# Designing a minibinder against CGI121

Histidine marks out this site on CGI121, a subunit of the EKC/KEOPS complex from *Euplotes crassus*. Three of these rings, each able to pack against a side chain or share a hydrogen bond, sit close together on one helix. The starting binder was a helical protein of 93 residues.

Target sequence: MEEVRLSSTQFEGYHLAMSLYKVTDEANAVKVQEQLQKAVAEHKDSFCIINPEFVVTVLQVSLGVHKALHHLKHNKMRTESLNTEILYNLHPAHTITKCLDTMGLKSIKKGFLAVIISKEGQDAPLIPDLEHVERQDINDLSDYTDVVKMKELYDIPDEVMEFERGFSSEVYSTLALKNN

Starting binder: LSLEELEEEEEELEREELEEKLEKLLVAIDQFYDSIDDEEFEEEFKTNFKRIFRTSNDMRELYADLEELAEEFEERYEELEEEEEEEEEEEEG

Here is the predicted structure of the unmutated complex.
């Protein structure tokens, strides 16, 4: 399992692990969703499955997680659980169901990002044994990004797309400044 | 470890440190932005924040520019709040 750890002295006592998975045959996406459903429901504050079509980089995910932990600490959560709060923070809309439908488990097709958040001294949930998936290098995350769908979702002008890092910068800045 | 391996390890640590600092800065900026209760001020901050993301050439420049933006706007917002408190006290007195 490749892990990406948050350098989170601001949130001492939490560890973040990220793992990228390919769904080996898209026809089995529903079976993959079913295998993960119990773990997501049982580990609402520690296990999050993210649709990588709408993810640009690990930094985007780290920001979403950090914002969710901040909301939890200060009683500013918009949603009822940490995993749904992360999904909410990774989408530009303010409609909870729209955020969850776009970013969450039921929308995965070609792959998924599994995020585990554990408090120091507590057992982290284990990723279940999964059929029809292959572990991927986290550095391949951009292979799963749907630039066309994201450009439309964030309403990014064509001229911004022509600047180096214009696409990713627009995504980051929109999410960083999203109010509850 | 060879000299080349030591240099590569040092570069990786520096990049990791910069990424951590940027993450913390962005969280702090989000907290500040969420606290703004003035529509014109909020829009001005948002416009400048997005411009910095578009124009920065690397992560070090991005961090420096965002830190400068945050310091400037936090100071300006604090002054705005102090002026409003003084005006309210004068009207009540």
């Amino acid at each position: 399992m490749e892990e990406v750890r948050l350098s989170s002295t601001q949130f001492e006592g939490y560890h973040l692990a990220m793992s990228l998975y390919k769904v080996t045959d898209e026809a089995n996406a529903v079976k993959v969703q079913e295998q993960l459903q119990k773990a997501v429901a049982e580990h609402k504050d520690s296990f999050c499955i993210i649709n990588p079509e709408f993810v640009v980089t690990v930094l985007q995910v780290s920001l979403g997680v950090h914002k969710a932990l901040h909301h939890l600490k200060h009683n500013k959560m918009r949603t009822e659980s940490l995993n749904t709060e992360i999904l909410y923070n990774l989408h530009p809309a303010h409609t909870i169901t729209k955020c969850l439908d776009t970013m969450g488990l039921k929308s995965i097709k070609k792959g998924f990002l599994a995020v585990i958040i554990s408090k120091e001294g507590q057992d982290a949930p284990l990723i279940p044994d999964l059929e029809h998936v292959e572990r991927q290098d986290i550095n391949d995350l951009s292979d799963y990004t749907d630039v066309v769908k994201m450009k439309e979702l964030y309403d990014i002008p064509d001229e911004v797309m022509e600047f180096e890092r214009g696409f990713s910068s627009e995504v980051y800045s929109t999410l960083a400044l999203k109010n509850n | 470890l060879s000299l080349e391996e030591l240099e590569e390890e040092e570069e990786e640590l520096e990049r990791e440190e910069l990424e951590e600092k940027l993450e913390k800065l962005l969280v702090a900026i989000d907290q500040f932005y969420d606290s703004i209760d003035d529509e014109e001020f909020e829009e001005e901050f948002k416009t400048n924040f997005k411009r910095i993301f578009r124009t920065s050439n690397d992560m070090r420049e991005l961090y420096a520019d965002l830190e400068e933006l945050a310091e400037e706007f936090e100071e300006r917002y604090e002054e705005l709040e102090e002026e409003e408190e003084e005006e309210e006290e004068e009207e009540e007195g």

Every structure and outcome here came from computer prediction, and none was measured at the bench. Each design made one substitution in the incumbent, the best binder up to that point. The first incumbent was the starting binder, which could not be placed reliably on the target.

## D34N

D34N left predicted affinity about level. Exchanging the acid for an amide on the binder's first helix removed a charge, but the binder still lacked a dependable position.

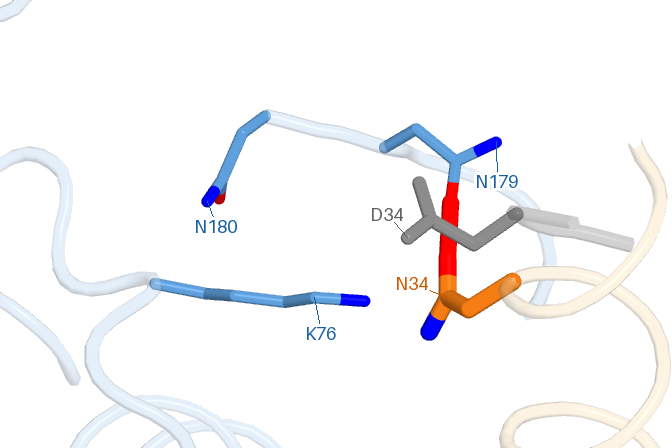
D34N near target Lys76, Asn179 and Asn180, with the old side chain gray, the new one orange and target residues blue. The close-ups each come from a single predicted structure, whose polar contacts are dashed; some don't hold up in repeat predictions, and the text doesn't count them.

## K24R

With K24R, the design ranked much as before. The arginine, also on the first helix, kept the positive charge and only grazed target Gln10.

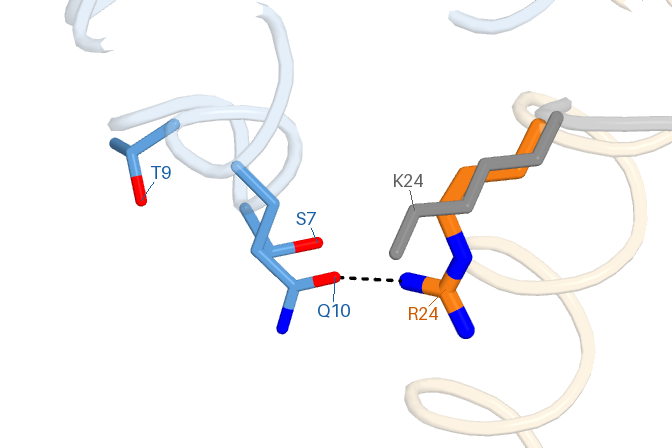
K24R near target Ser7, Thr9 and Gln10.

## F53Y

F53Y was predicted to bind about as well as the incumbent. Adding a hydroxyl to this ring on the second helix left the binder's placement unresolved, so the design revealed little about the position.

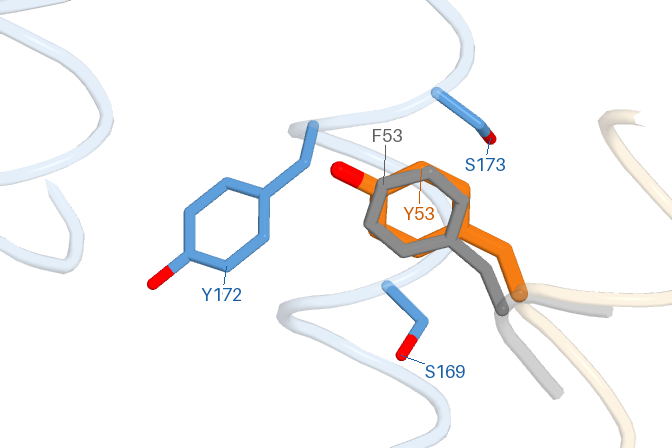
F53Y near target Ser169, Tyr172 and Ser173.

## D30S

Predicted affinity rose sharply with D30S. Where the aspartate version had no reliable placement, Ser30 on the first helix nestled against target Lys67 and Ala176 and hydrogen-bonded to the backbone of Ala176. A carboxylate is costly to strip of water, so a small, neutral hydroxyl probably suited this close approach better. This design became the incumbent.

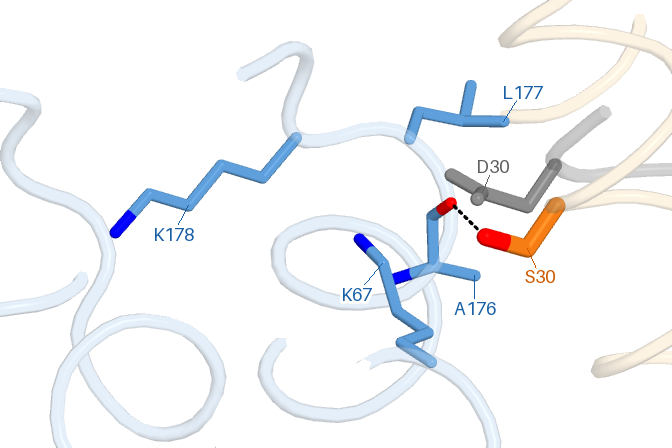
D30S beside target Lys67, Ala176, Leu177 and Lys178.

## Y33M

Y33M was predicted to diminish binding. On the first helix, Tyr33 had rested against target Leu177 and Asn179, whereas methionine kept only Leu177. Binder Lys50 also moved from target Ser173 to Leu177, and binder Arg54 gained a salt bridge to target Glu170. A flexible chain may have been a poor replacement for a broad, rigid ring.

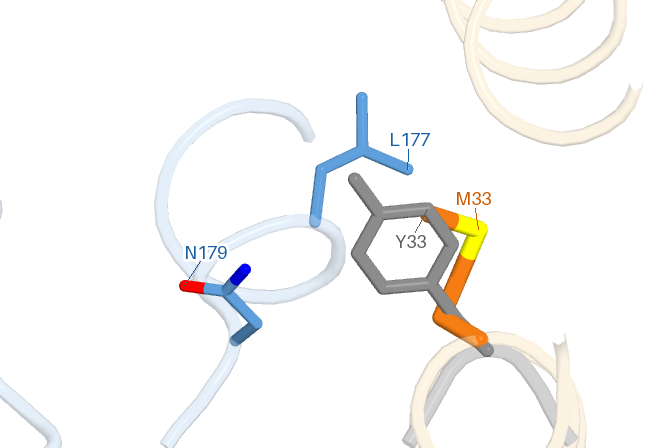
Y33M beside target Leu177 and Asn179.

## I29L

I29L made little difference to the ranking. Ile29, on the first helix, had only brushed target Leu177, and its isomer leucine made no lasting contact, so there was apparently little to lose.

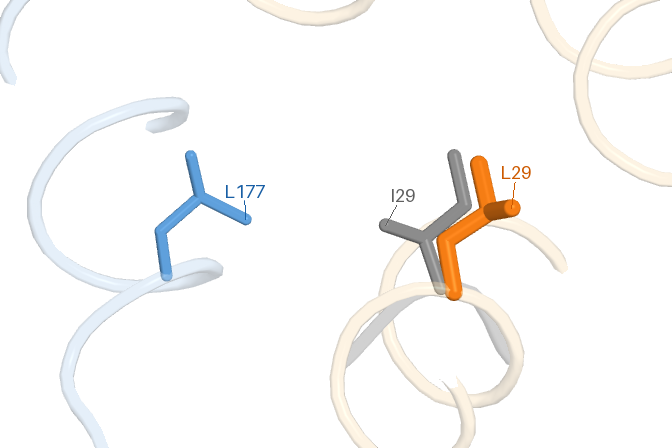
I29L near target Leu177.

## D34Y

The D34Y design ranked lower. Asp34 had lightly touched target His71, Asn179 and Asn180. Tyrosine hydrogen-bonded to target Lys67 and the Lys178 backbone and lay against Lys178 and Asn179, while binder Lys50 and Arg54 formed salt bridges with target Glu170.

However, binder Ser30 lost its packing against Ala176, and Lys50 its packing against Ser173. The bulky ring may have gained its contacts at the expense of a close fit elsewhere.

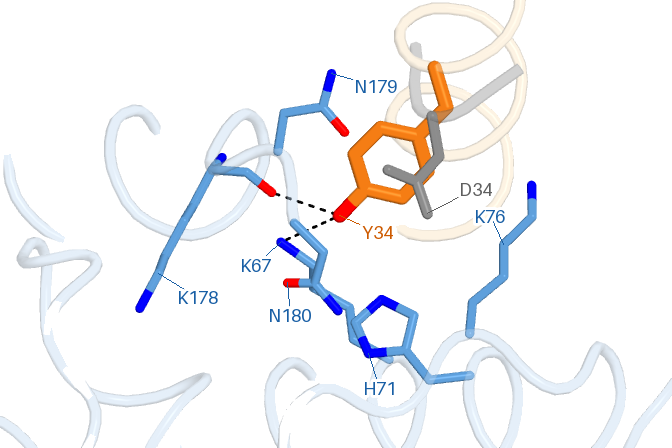
D34Y among target Lys67, His71, Lys76, Lys178, Asn179 and Asn180.

## E23D

Predicted affinity held roughly steady with E23D. Glu23, on the first helix, had both hydrogen-bonded to and leaned against target Ser62 and His66, while the shorter aspartate reached only His66. The binder shifted, gaining a salt bridge from Lys50 to target Glu170 but losing the packing of Ser30 against Ala176 and Lys50 against Ser173. The hydrogen bond to Ser62 seemed dispensable.

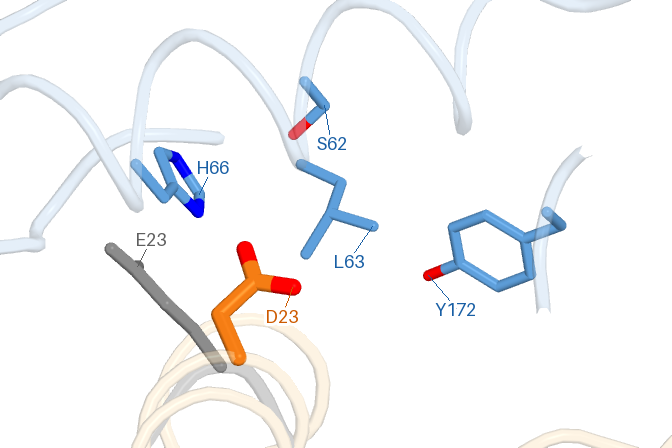
E23D near target Ser62, Leu63, His66 and Tyr172, with the old binder superimposed on the new pose.

## E23L

E23L was predicted to boost binding. Leucine gave up the glutamate's hydrogen bonds but still touched target Ser62 and His66, and it also reached Leu59 and Leu63. Covering these nonpolar side chains was plausibly worth more than the polar contacts of either acid. Elsewhere, binder Arg54 paired with target Glu170, and Ser30 lost its packing against Ala176. The design took over as incumbent, carrying D30S and E23L.

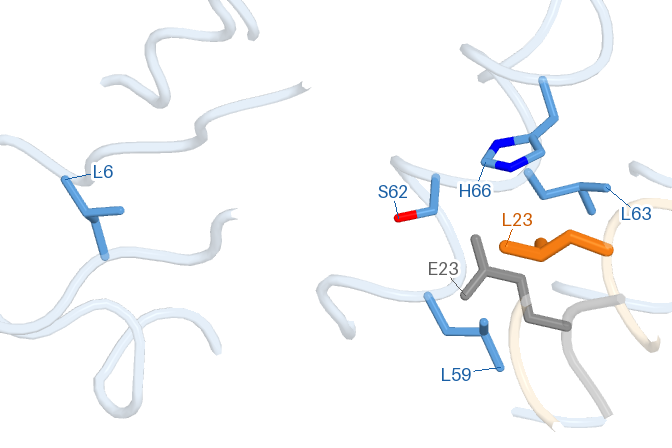
E23L among target Leu6, Leu59, Ser62, Leu63 and His66.

## S56Q

S56Q ranked alongside the incumbent. Ser56, in a binder loop, had hydrogen-bonded through its backbone to target Arg165, and the glutamine only skimmed that residue. The bond evidently counted for little.

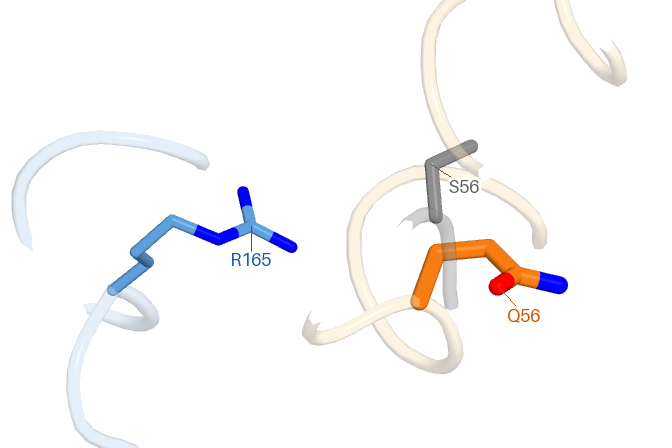
S56Q beside target Arg165.

## L26R

With L26R, predicted affinity fell steeply. Leu26 on the first helix had sat against target Leu63, and with arginine there the binder could no longer be placed reliably. A long, charged side chain was probably hard to accommodate against this nonpolar surface.

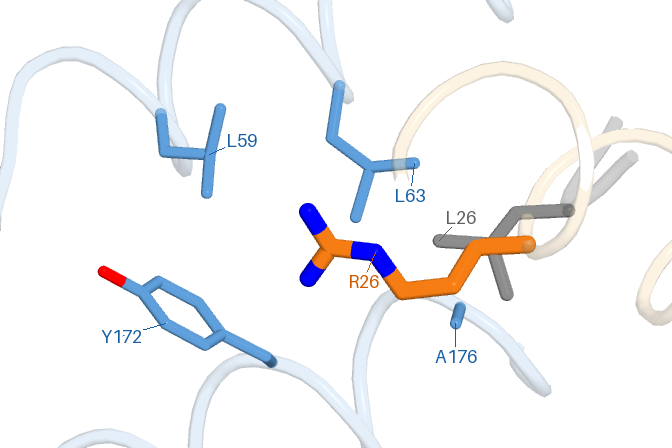
L26R near target Leu59, Leu63, Tyr172 and Ala176.

## Y33F

Y33F had no clear effect on predicted binding. Phenylalanine retained target Leu177 and lost Asn179, just as methionine had. Since only methionine ranked lower, the aromatic ring appeared to matter more than the hydroxyl or the Asn179 contact.

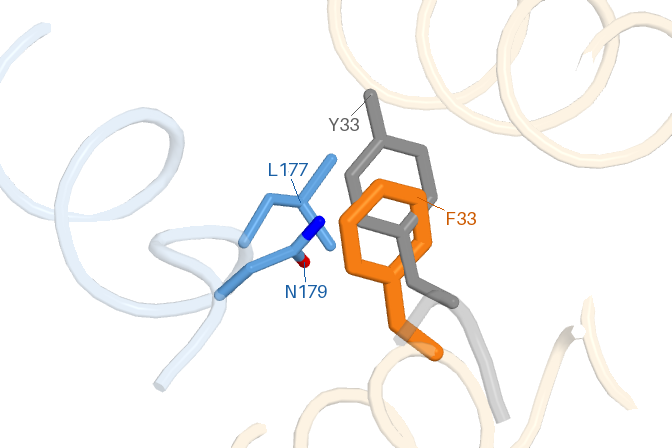
Y33F beside target Leu177 and Asn179.

## L23Y

The L23Y design was predicted to bind far worse. Tyrosine kept the leucine's contacts with target Leu63 and His66 but lost Leu59 and Ser62. Farther away, binder Tyr33 parted from Asn179, and the salt bridge from Arg54 to target Glu170 disappeared. As both smaller acids had been tolerated here, the ring's size and shape were the likely problem.

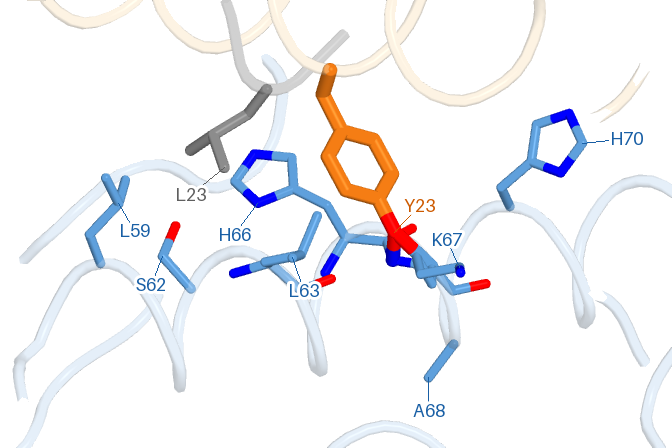
L23Y among target Leu59, Ser62, Leu63, His66, Lys67, Ala68 and His70.

## N57S

The ranking hardly moved with N57S. Both asparagine and serine made only glancing contact with target Arg165, suggesting that this binder loop position lay at the fringe of the interface.

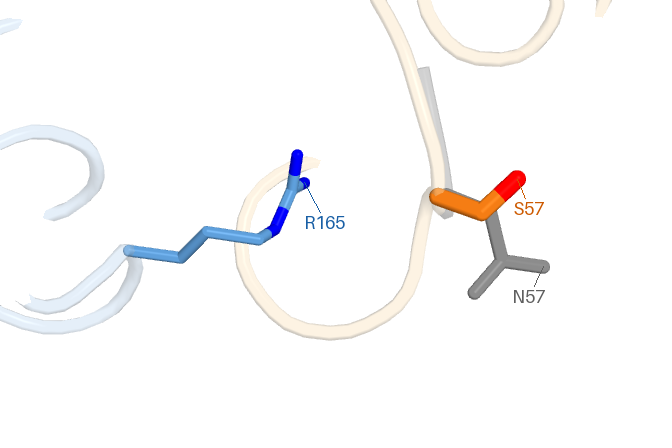
N57S near target Arg165.

## V27G

V27G lowered predicted affinity. Val27, on the first helix, had fitted against target His66, Lys67 and His70. Glycine, which has no side chain, held none of them, and binder Tyr33 also lost Asn179. The missing packing probably explained the drop, though glycine's tendency to loosen helices may have contributed.

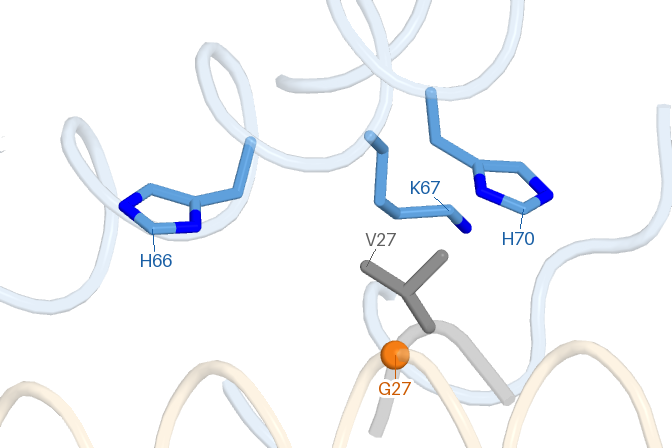
V27G beside target His66, Lys67 and His70.

## D34T

D34T was predicted to bind much like the incumbent. Asp34 had been in faint contact with target Asn179 and Asn180. Threonine settled against Asn179 while binder Tyr33 lost its own contact there, perhaps an even trade.

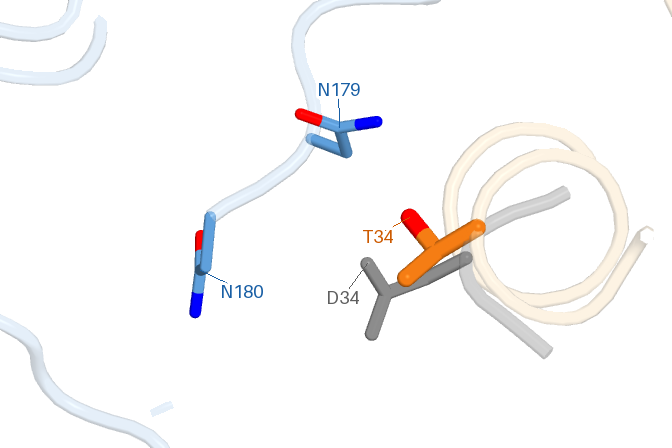
D34T beside target Asn179 and Asn180.

## D34E

The D34E design ranked higher. In place of the aspartate's faint contacts with target Asn179 and Asn180, glutamate made a hydrogen bond to target His71. One extra methylene probably brought the same charge within reach of the histidine, without the bulk of tyrosine. The substitution was kept.

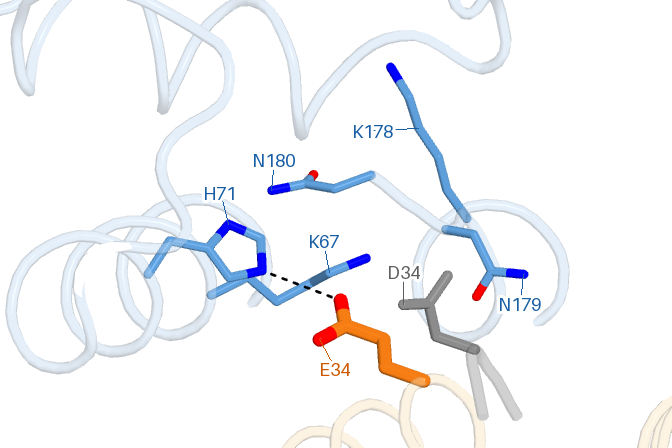
D34E among target Lys67, His71, Lys178, Asn179 and Asn180.

## The resulting binder

The best design overall combined D30S, E23L and D34E. It ranked far above the starting binder, and its interface was predicted with confidence.

Final binder: LSLEELEEEEEELEREELEEKLLKLLVAISQFYESIDDEEFEEEFKTNFKRIFRTSNDMRELYADLEELAEEFEERYEELEEEEEEEEEEEEG

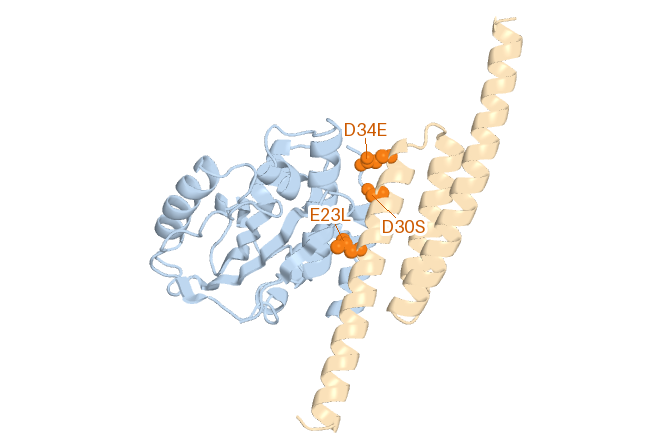
The whole final complex, with the target pale blue, the binder pale orange and side chains that differ from the start shown as orange spheres.

## What the predictions favor at this site

Along the binder's first helix, the predictions favored medium-sized nonpolar side chains facing the target's histidine-bearing helix. In the final model, Leu23 lay against target Ser62, Leu63 and His66, and Val27 against His66. Leucine was also much preferred to arginine at position 26, although it was not among the final model's main contacts.

Farther along, the favored choices were a small hydroxyl at position 30 to meet the backbone of target Ala176, an aromatic ring at 33 against Leu177, and an acid at 34 long enough to reach His71. Binder Gln31, which was never varied, hydrogen-bonded to target His70.

The second helix completed the modelled interface. Binder Lys46 touched target Leu177, Phe49 covered Ser173, Ala176 and Leu177, and Phe53 met Ser169, Tyr172 and Ser173. Binder Lys50 hydrogen-bonded to target Ser173 and Thr174. These preferences remained largely untested, since the only substitution on this helix came before the binder had a reliable placement. Changes at position 29 and loop positions 56 and 57 mattered little.

The predictions argued against aspartate at 30, arginine at 26, tyrosine at 23 or 34, glycine at 27 and methionine at 33. Salt bridges to target Glu170 were a poor guide, appearing in both higher- and lower-ranked designs. Overall, the models favored snug nonpolar packing, with polar side chains sized to reach their partners without crowding their neighbors.